Designing a nanobody against a Queuovirinae coil containing protein

The target is a coil containing protein from unclassified Queuovirinae, possibly a single domain of it, with this sequence: MQPAGFYRDAKHMIPLGEVSHVEFDQRPDYLNHATIVLTTTTWNADLDCYNNAPYLDGAALEDFMAQYQEYVRIRDAFYFSSPEQ

The starting binder is a nanobody (VHH) of 126 residues: QVQLQESGGGLVQAGGSLRLSCAASGSTDNIYRMGWYRQAPGKEREFVAGINIEGRAGYADSVKGRFTISRDNAKNTVYLQMNSLKPEDTAVYYCAVKVIEDRYYRYRGYYGYRYWGQGTQVTVSS

The site combines a strand running from target S20 to F24, a helical surface formed by M65, Y68, Q69, V72 and R75, and the loop residues Q26, W43, A45, D46, D48 and Y50. At the start, the binder's CDR3 lies along the strand and reaches the helix, while CDR1, CDR2 and part of the framework face the loop around target D46 and D48. Positions are counted sequentially along each chain, without an antibody numbering scheme.

Every structure and effect described here is computed from a predicted interface, and none is measured. Each step makes substitutions in the reference, meaning the best design so far, and is compared with it.

Step 1. With Y to V at position 32 and Y to P at position 113, computed binding goes down sharply. In the reference, Y32 in CDR1 hydrogen bonds to target E23, and Y113 in CDR3 rests against target F24. The model cannot place the variant with confidence, so there are no new contacts to examine. Valine has no hydroxyl to offer E23, and proline restricts the backbone, so either could be responsible. The starting design remains the reference.

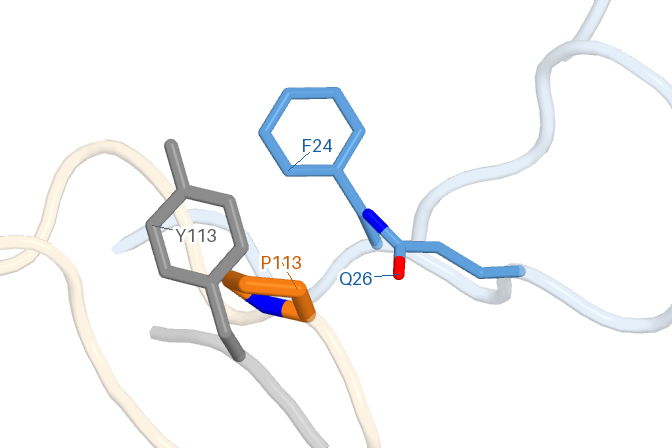
Y to P at position 113 is shown with target F24 and Q26; in the close-ups, the old side chain is gray, the new one orange and target residues blue. In every panel, a dashed line is a polar contact in that particular model; the text follows the consensus of the predictions, so the two can differ.

Step 2. Y to N at position 111, together with G to R at position 112, is predicted to bind far worse. These CDR3 neighbors do different jobs: Y111 lies against target V22, F24, M65 and Y68, while G112 forms backbone hydrogen bonds with the backbone of target V22 and F24. No reliable complex emerges for the variant. It plausibly suffers both from losing a ring on a hydrophobic patch and from adding bulk where the chains run close. Neither substitution is kept.

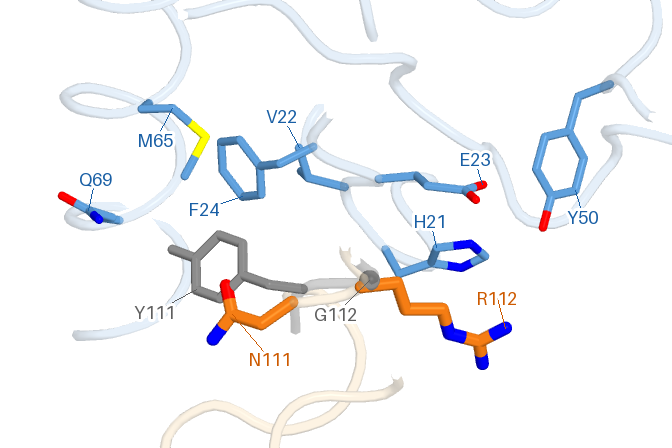
Y to N at position 111 and G to R at position 112 appear with target H21, V22, E23, F24, Y50, M65 and Q69.

Step 3. The CDR2 pair A to W at position 57 and G to R at position 58 is computed to be strongly unfavorable. A57 only grazes target A45, and G58 grazes target A45 and D46. Light contact need not mean spare room: with much larger side chains here, the model finds no dependable binding arrangement. Crowding or a distorted CDR2 is a possible cause, and the reference stands.

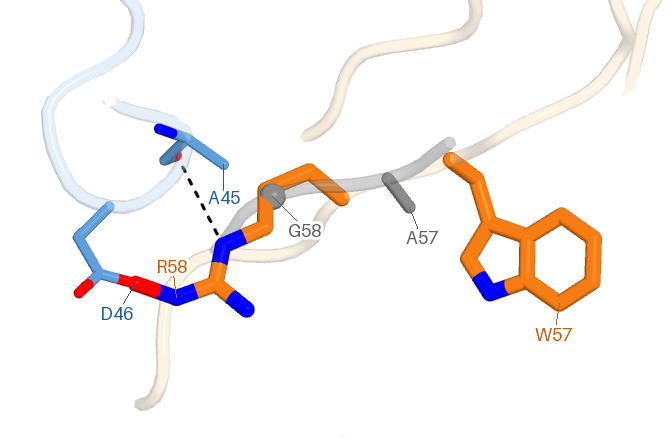
A to W at position 57 and G to R at position 58 are drawn beside target A45 and D46.

Step 4. A variant with G to Y at position 112 and R to I at position 114 ranks far lower. In the reference, G112 pairs with the target strand, and R114, also in CDR3, forms salt bridges with target D25 and D48. The variant's placement is uncertain. Isoleucine cannot make salt bridges and tyrosine may disturb the backbone pairing, but this step cannot separate the effects. Both are discarded.

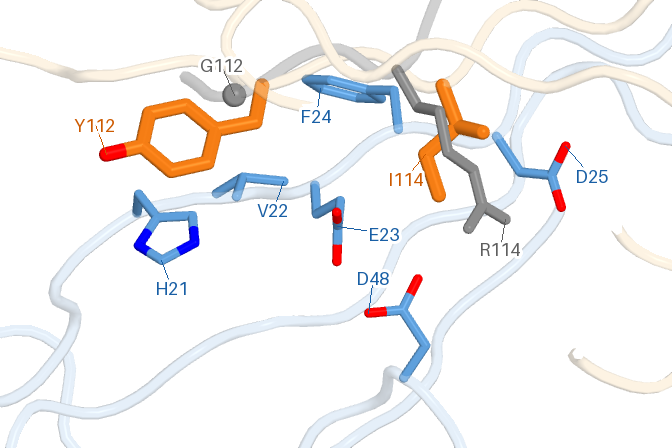
G to Y at position 112 and R to I at position 114 are shown with target H21 through D25, and D48.

Step 5. R to I at position 33 with G to K at position 58 makes the nanobody much less likely to bind, by the model. R33 in CDR1 suits its surroundings, lying against the ring of target W43 and pairing its charge with target D48. Isoleucine gives up that reach and charge, while lysine adds a long side chain near target A45 and D46. With no trustworthy structure for the variant, the cause stays open and the reference is unchanged.

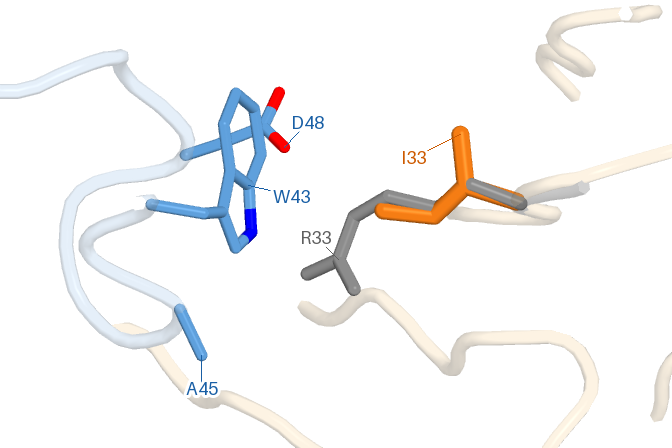
R to I at position 33 is shown with target W43, A45 and D48, the variant being laid onto the reference pose.

Step 6. I to Q at position 100 and Y to R at position 113, both in CDR3, are together computed to be favorable. Locally, each residue loses contact: Q100 only brushes target S20 and H21, where I100 sat against H21, and R113 has no stable partner, where Y113 met target F24. The gains lie elsewhere in CDR3. Y104 now meets target F24, Y107 meets target M65, and the R108 backbone hydrogen bonds to target Q69. Meanwhile G112 loses its bond to F24, and R114 its salt bridge with D25. The loop appears to settle differently against the strand and helix, although neither substitution can be credited alone. This design becomes the reference.

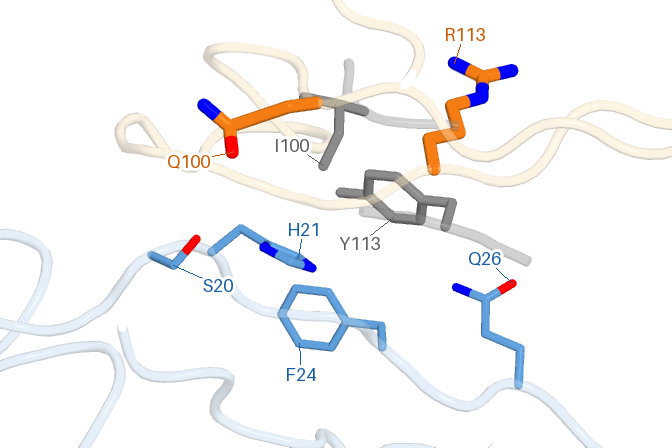
I to Q at position 100 and Y to R at position 113 appear with target S20, H21, F24 and Q26.

Step 7. Y to K at position 107 sends computed binding steeply down. Y107 in CDR3 covers target M65 and Q69, whereas K107 hardly reaches Q69. Binder R108 gains contact with target V72 and R73, and binder F47 with target L47, but binder Y32 no longer rests on target H21, and binder Y59 and K64 lose interactions with target D46. A broad ring probably suits this helical surface better than a flexible, charged chain, and may help seat the whole binder. Y107 stays.

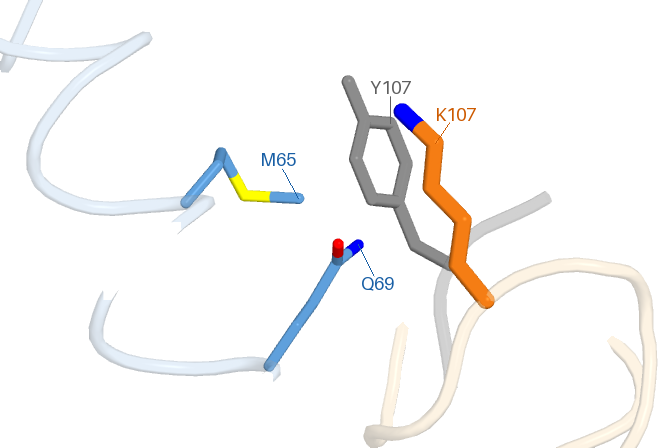
Y to K at position 107 is drawn against target M65 and Q69.

Step 8. On its own, G to L at position 112 is predicted to weaken binding greatly. G112 still bonds to the backbone of target V22 in the reference, but the leucine variant cannot be positioned reliably. This isolates a position previously changed only in pairs. Glycine, with no side chain and unusual backbone freedom, likely allows a close approach to the strand, and it is retained.

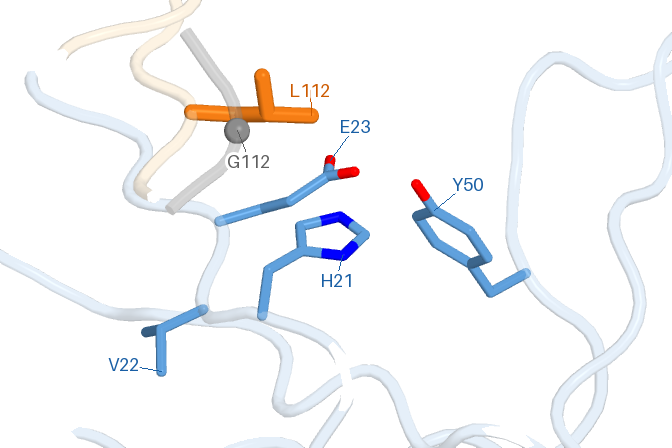
G to L at position 112 is shown with target H21, V22, E23 and Y50.

Step 9. The design with R to N at position 56 ranks higher. This CDR2 residue sits at the rim of the interface, where arginine lightly touches target W43 and A45, and asparagine lightly touches W43 alone. No new interaction appears, so the contacts do not explain the gain. N56 is carried into the new reference.

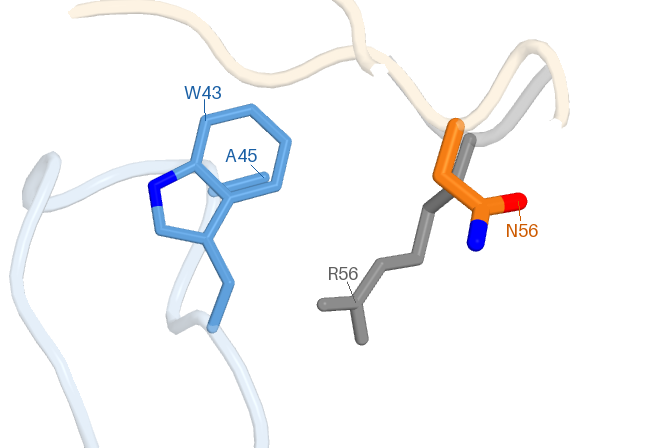
R to N at position 56 appears next to target W43 and A45.

Step 10. With Q to I at position 100 and R to D at position 114, computed binding goes up. Restoring isoleucine turns a glancing contact with target S20 and H21 into firm contact with H21, as suits a nonpolar side chain beside a ring. R114 by now only skims target D48, and D114 has no lasting target contact. Binder K98 also loses its salt bridge with target E23. Better packing at position 100 is a reasonable explanation, but the share of each substitution is unknown. Both enter the reference.

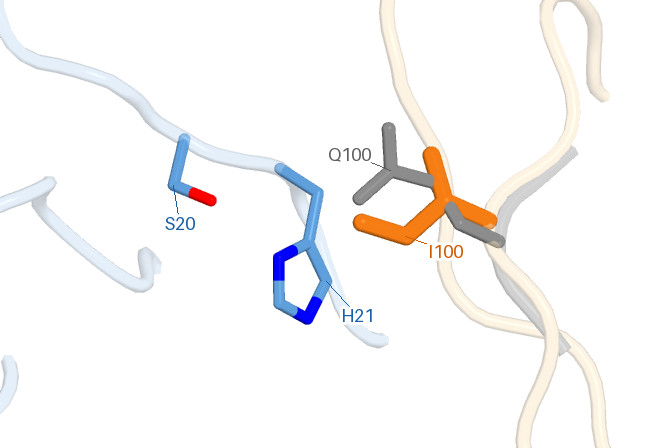
Q to I at position 100 is shown with target S20 and H21.

Step 11. Y to V at position 110 combined with G to H at position 112 is predicted to bind much worse. Both CDR3 residues keep their backbone bonds with target V22. V110 contacts target S20 and H21, and H112 adds contact with target E23. However, the backbone hydrogen bond from position 110 to target Y68 disappears, as do the contacts of binder R33 with target Y50 and binder Y107 with target F24. A side chain can thus fit at position 112 in the model, though perhaps at a cost to the surrounding fit. The effects cannot be separated, and neither substitution is adopted.

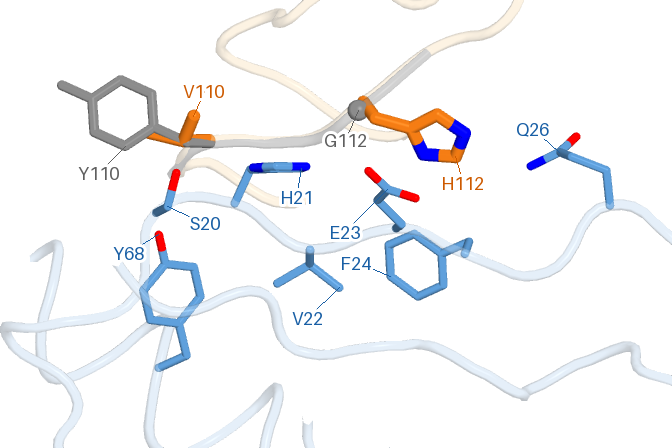
Y to V at position 110 and G to H at position 112 are drawn with target S20 through F24, Q26 and Y68.

Step 12. Y to F at position 32 is computed to be highly unfavorable. In the reference, Y32 leans on target H21 and hydrogen bonds to both H21 and E23. Phenylalanine keeps the ring and removes only the hydroxyl, yet the model no longer settles on a complex. The hydroxyl therefore seems to be an important polar anchor, which is consistent with the valine variant of step 1. The reference keeps Y32.

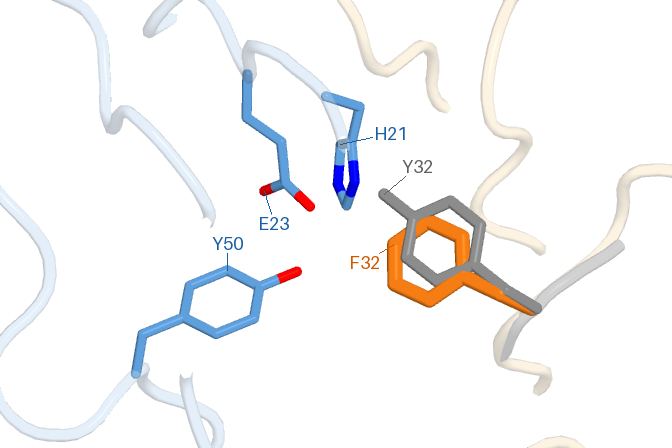
Y to F at position 32 is shown with target H21, E23 and Y50, the variant being laid onto the reference pose.

Step 13. After Y to R at position 111, the design is far less likely to bind, by the model. Y111 lies against target V22, F24 and M65 and hydrogen bonds to target Q69. R111 makes only faint contact with target H21, V22 and F24. The binder shifts, with Y104 and Y107 leaving target F24 and Y107 also leaving M65. A charged side chain seems poorly suited to this hydrophobic patch, where Y111 may support the neighboring rings. Arginine is not kept.

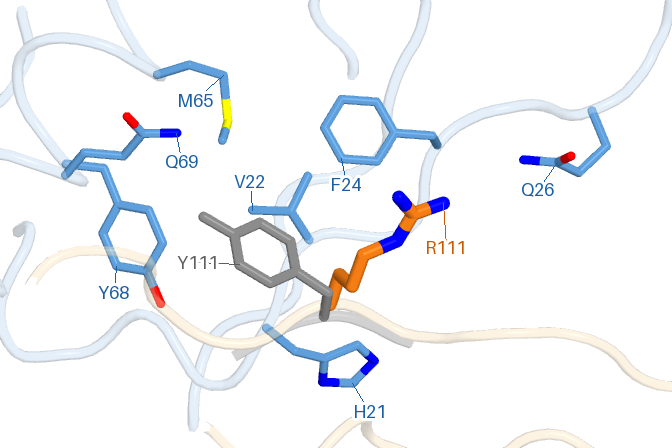
Y to R at position 111 appears with target H21, V22, F24, Q26, M65, Y68 and Q69.

Step 14. The pair G to W at position 58 and G to S at position 112 ranks much lower. G58 lies close to target A45 and D46, G112 bonds to target V22, and the variant has no credible modelled placement. Serine is a small addition, but tryptophan could account for the result by itself. Position 58 has likewise been changed only in pairs, so its need for glycine is unproven. Both glycines remain.

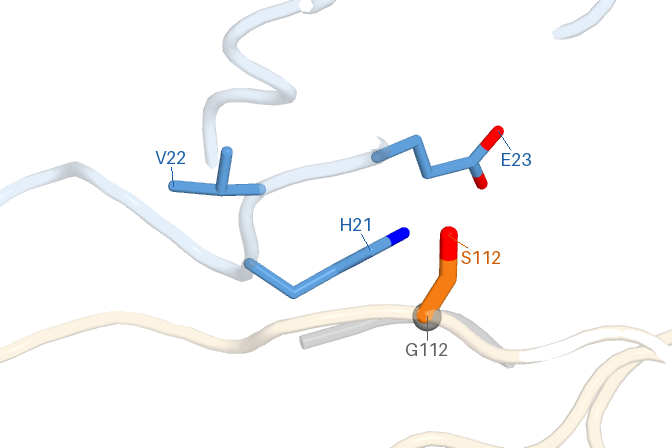
G to S at position 112 is shown with target H21, V22 and E23, the variant being laid onto the reference pose.

Step 15. I to P at position 100 causes a large fall in computed binding. I100 sits against target H21, whereas the proline variant yields no convincing complex. Glutamine is accommodated here in step 6, so weaker contact with H21 is unlikely to be the whole explanation. More probably, proline's constrained backbone and missing amide hydrogen disturb the shape of CDR3. Isoleucine stays.

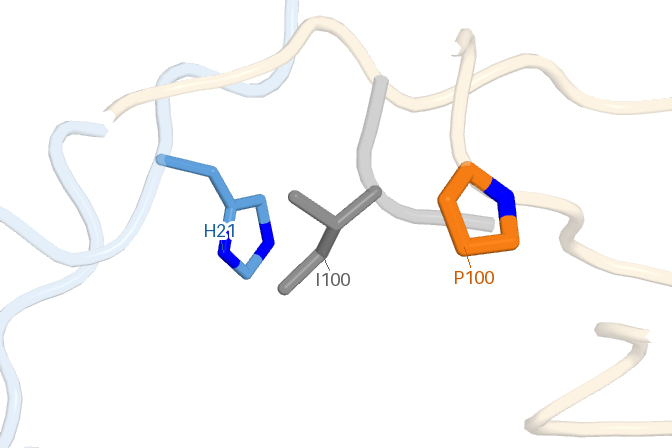
I to P at position 100 is drawn beside target H21.

Step 16. Y to N at position 111, now made alone, is predicted to bind far worse. N111 retains contact with target F24 but loses V22, M65 and the hydrogen bond to Q69. Binder K98 regains its salt bridge with target E23, without rescuing the design. Asparagine can form hydrogen bonds, but appears too short and polar to span the patch between strand and helix. The reference holds.

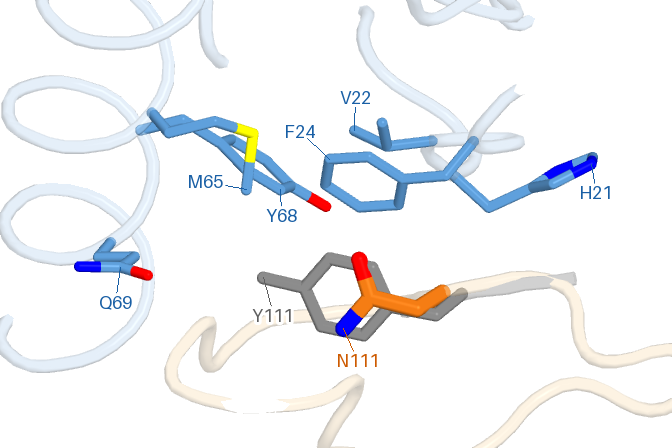
Y to N at position 111 is shown with target H21, V22, F24, M65, Y68 and Q69.

Step 17. With I to L at position 100 and Y to I at position 111, computed binding goes down. L100 contacts target H21 as isoleucine does. I111 keeps only target F24, giving up V22, M65 and Q69, while binder K98 again pairs with target E23. The decline is milder than with arginine or asparagine at position 111, suggesting that a nonpolar side chain partly replaces tyrosine, although L100 may also contribute. Neither substitution is carried forward.

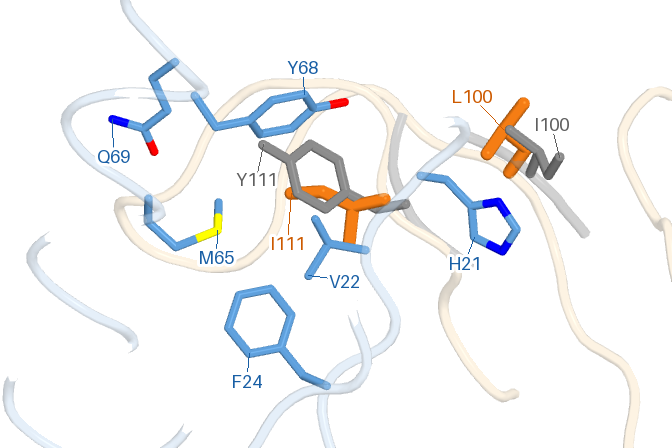
I to L at position 100 and Y to I at position 111 appear with target H21, V22, F24, M65, Y68 and Q69.

The best design overall is the reference established in step 10: QVQLQESGGGLVQAGGSLRLSCAASGSTDNIYRMGWYRQAPGKEREFVAGINIEGNAGYADSVKGRFTISRDNAKNTVYLQMNSLKPEDTAVYYCAVKVIEDRYYRYRGYYGRDYWGQGTQVTVSS

It differs from the start by R to N at position 56, Y to R at position 113 and R to D at position 114, with position 100 back at isoleucine. It is predicted to bind far better than the starting design, and its interface is modelled with confidence.

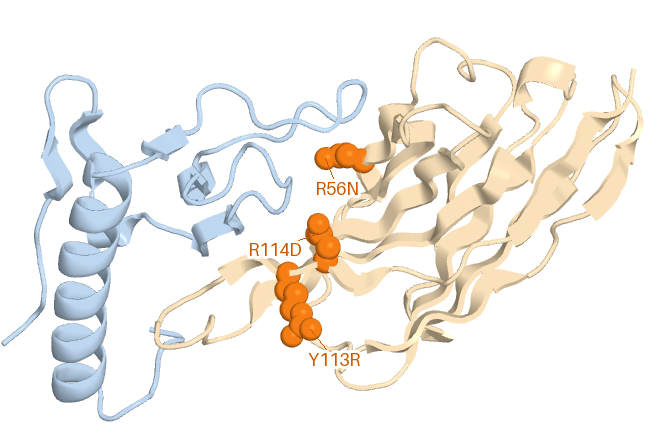
The final complex is shown with the target in pale blue, the binder in pale orange and the side chains that differ from the start as orange spheres.

For this target, the predictions favor aromatic side chains across the surface between strand and helix. Binder Y111 spans target V22, F24 and M65 and bonds to Q69, with Y107 and Y104 adding cover. Along the strand, they favor backbone pairing of Y110 and G112 with target V22, a tyrosine hydroxyl at position 32 for target H21 and E23, and probably a nonpolar residue such as I100 against H21.

At the target loop, the favored design keeps binder R33 against W43 and Y50, binder Y37 and F47 at D48, and binder Y59 and K64 at D46, although none of these is tested alone. The retained substitutions all make little or no direct contact, so the margins of the interface appear to offer the most room for improvement. The predictions argue against losing the hydroxyl at position 32, replacing the ring at 107 or 111, placing proline at 100, and adding bulk at 112 or, less certainly, at 57 and 58.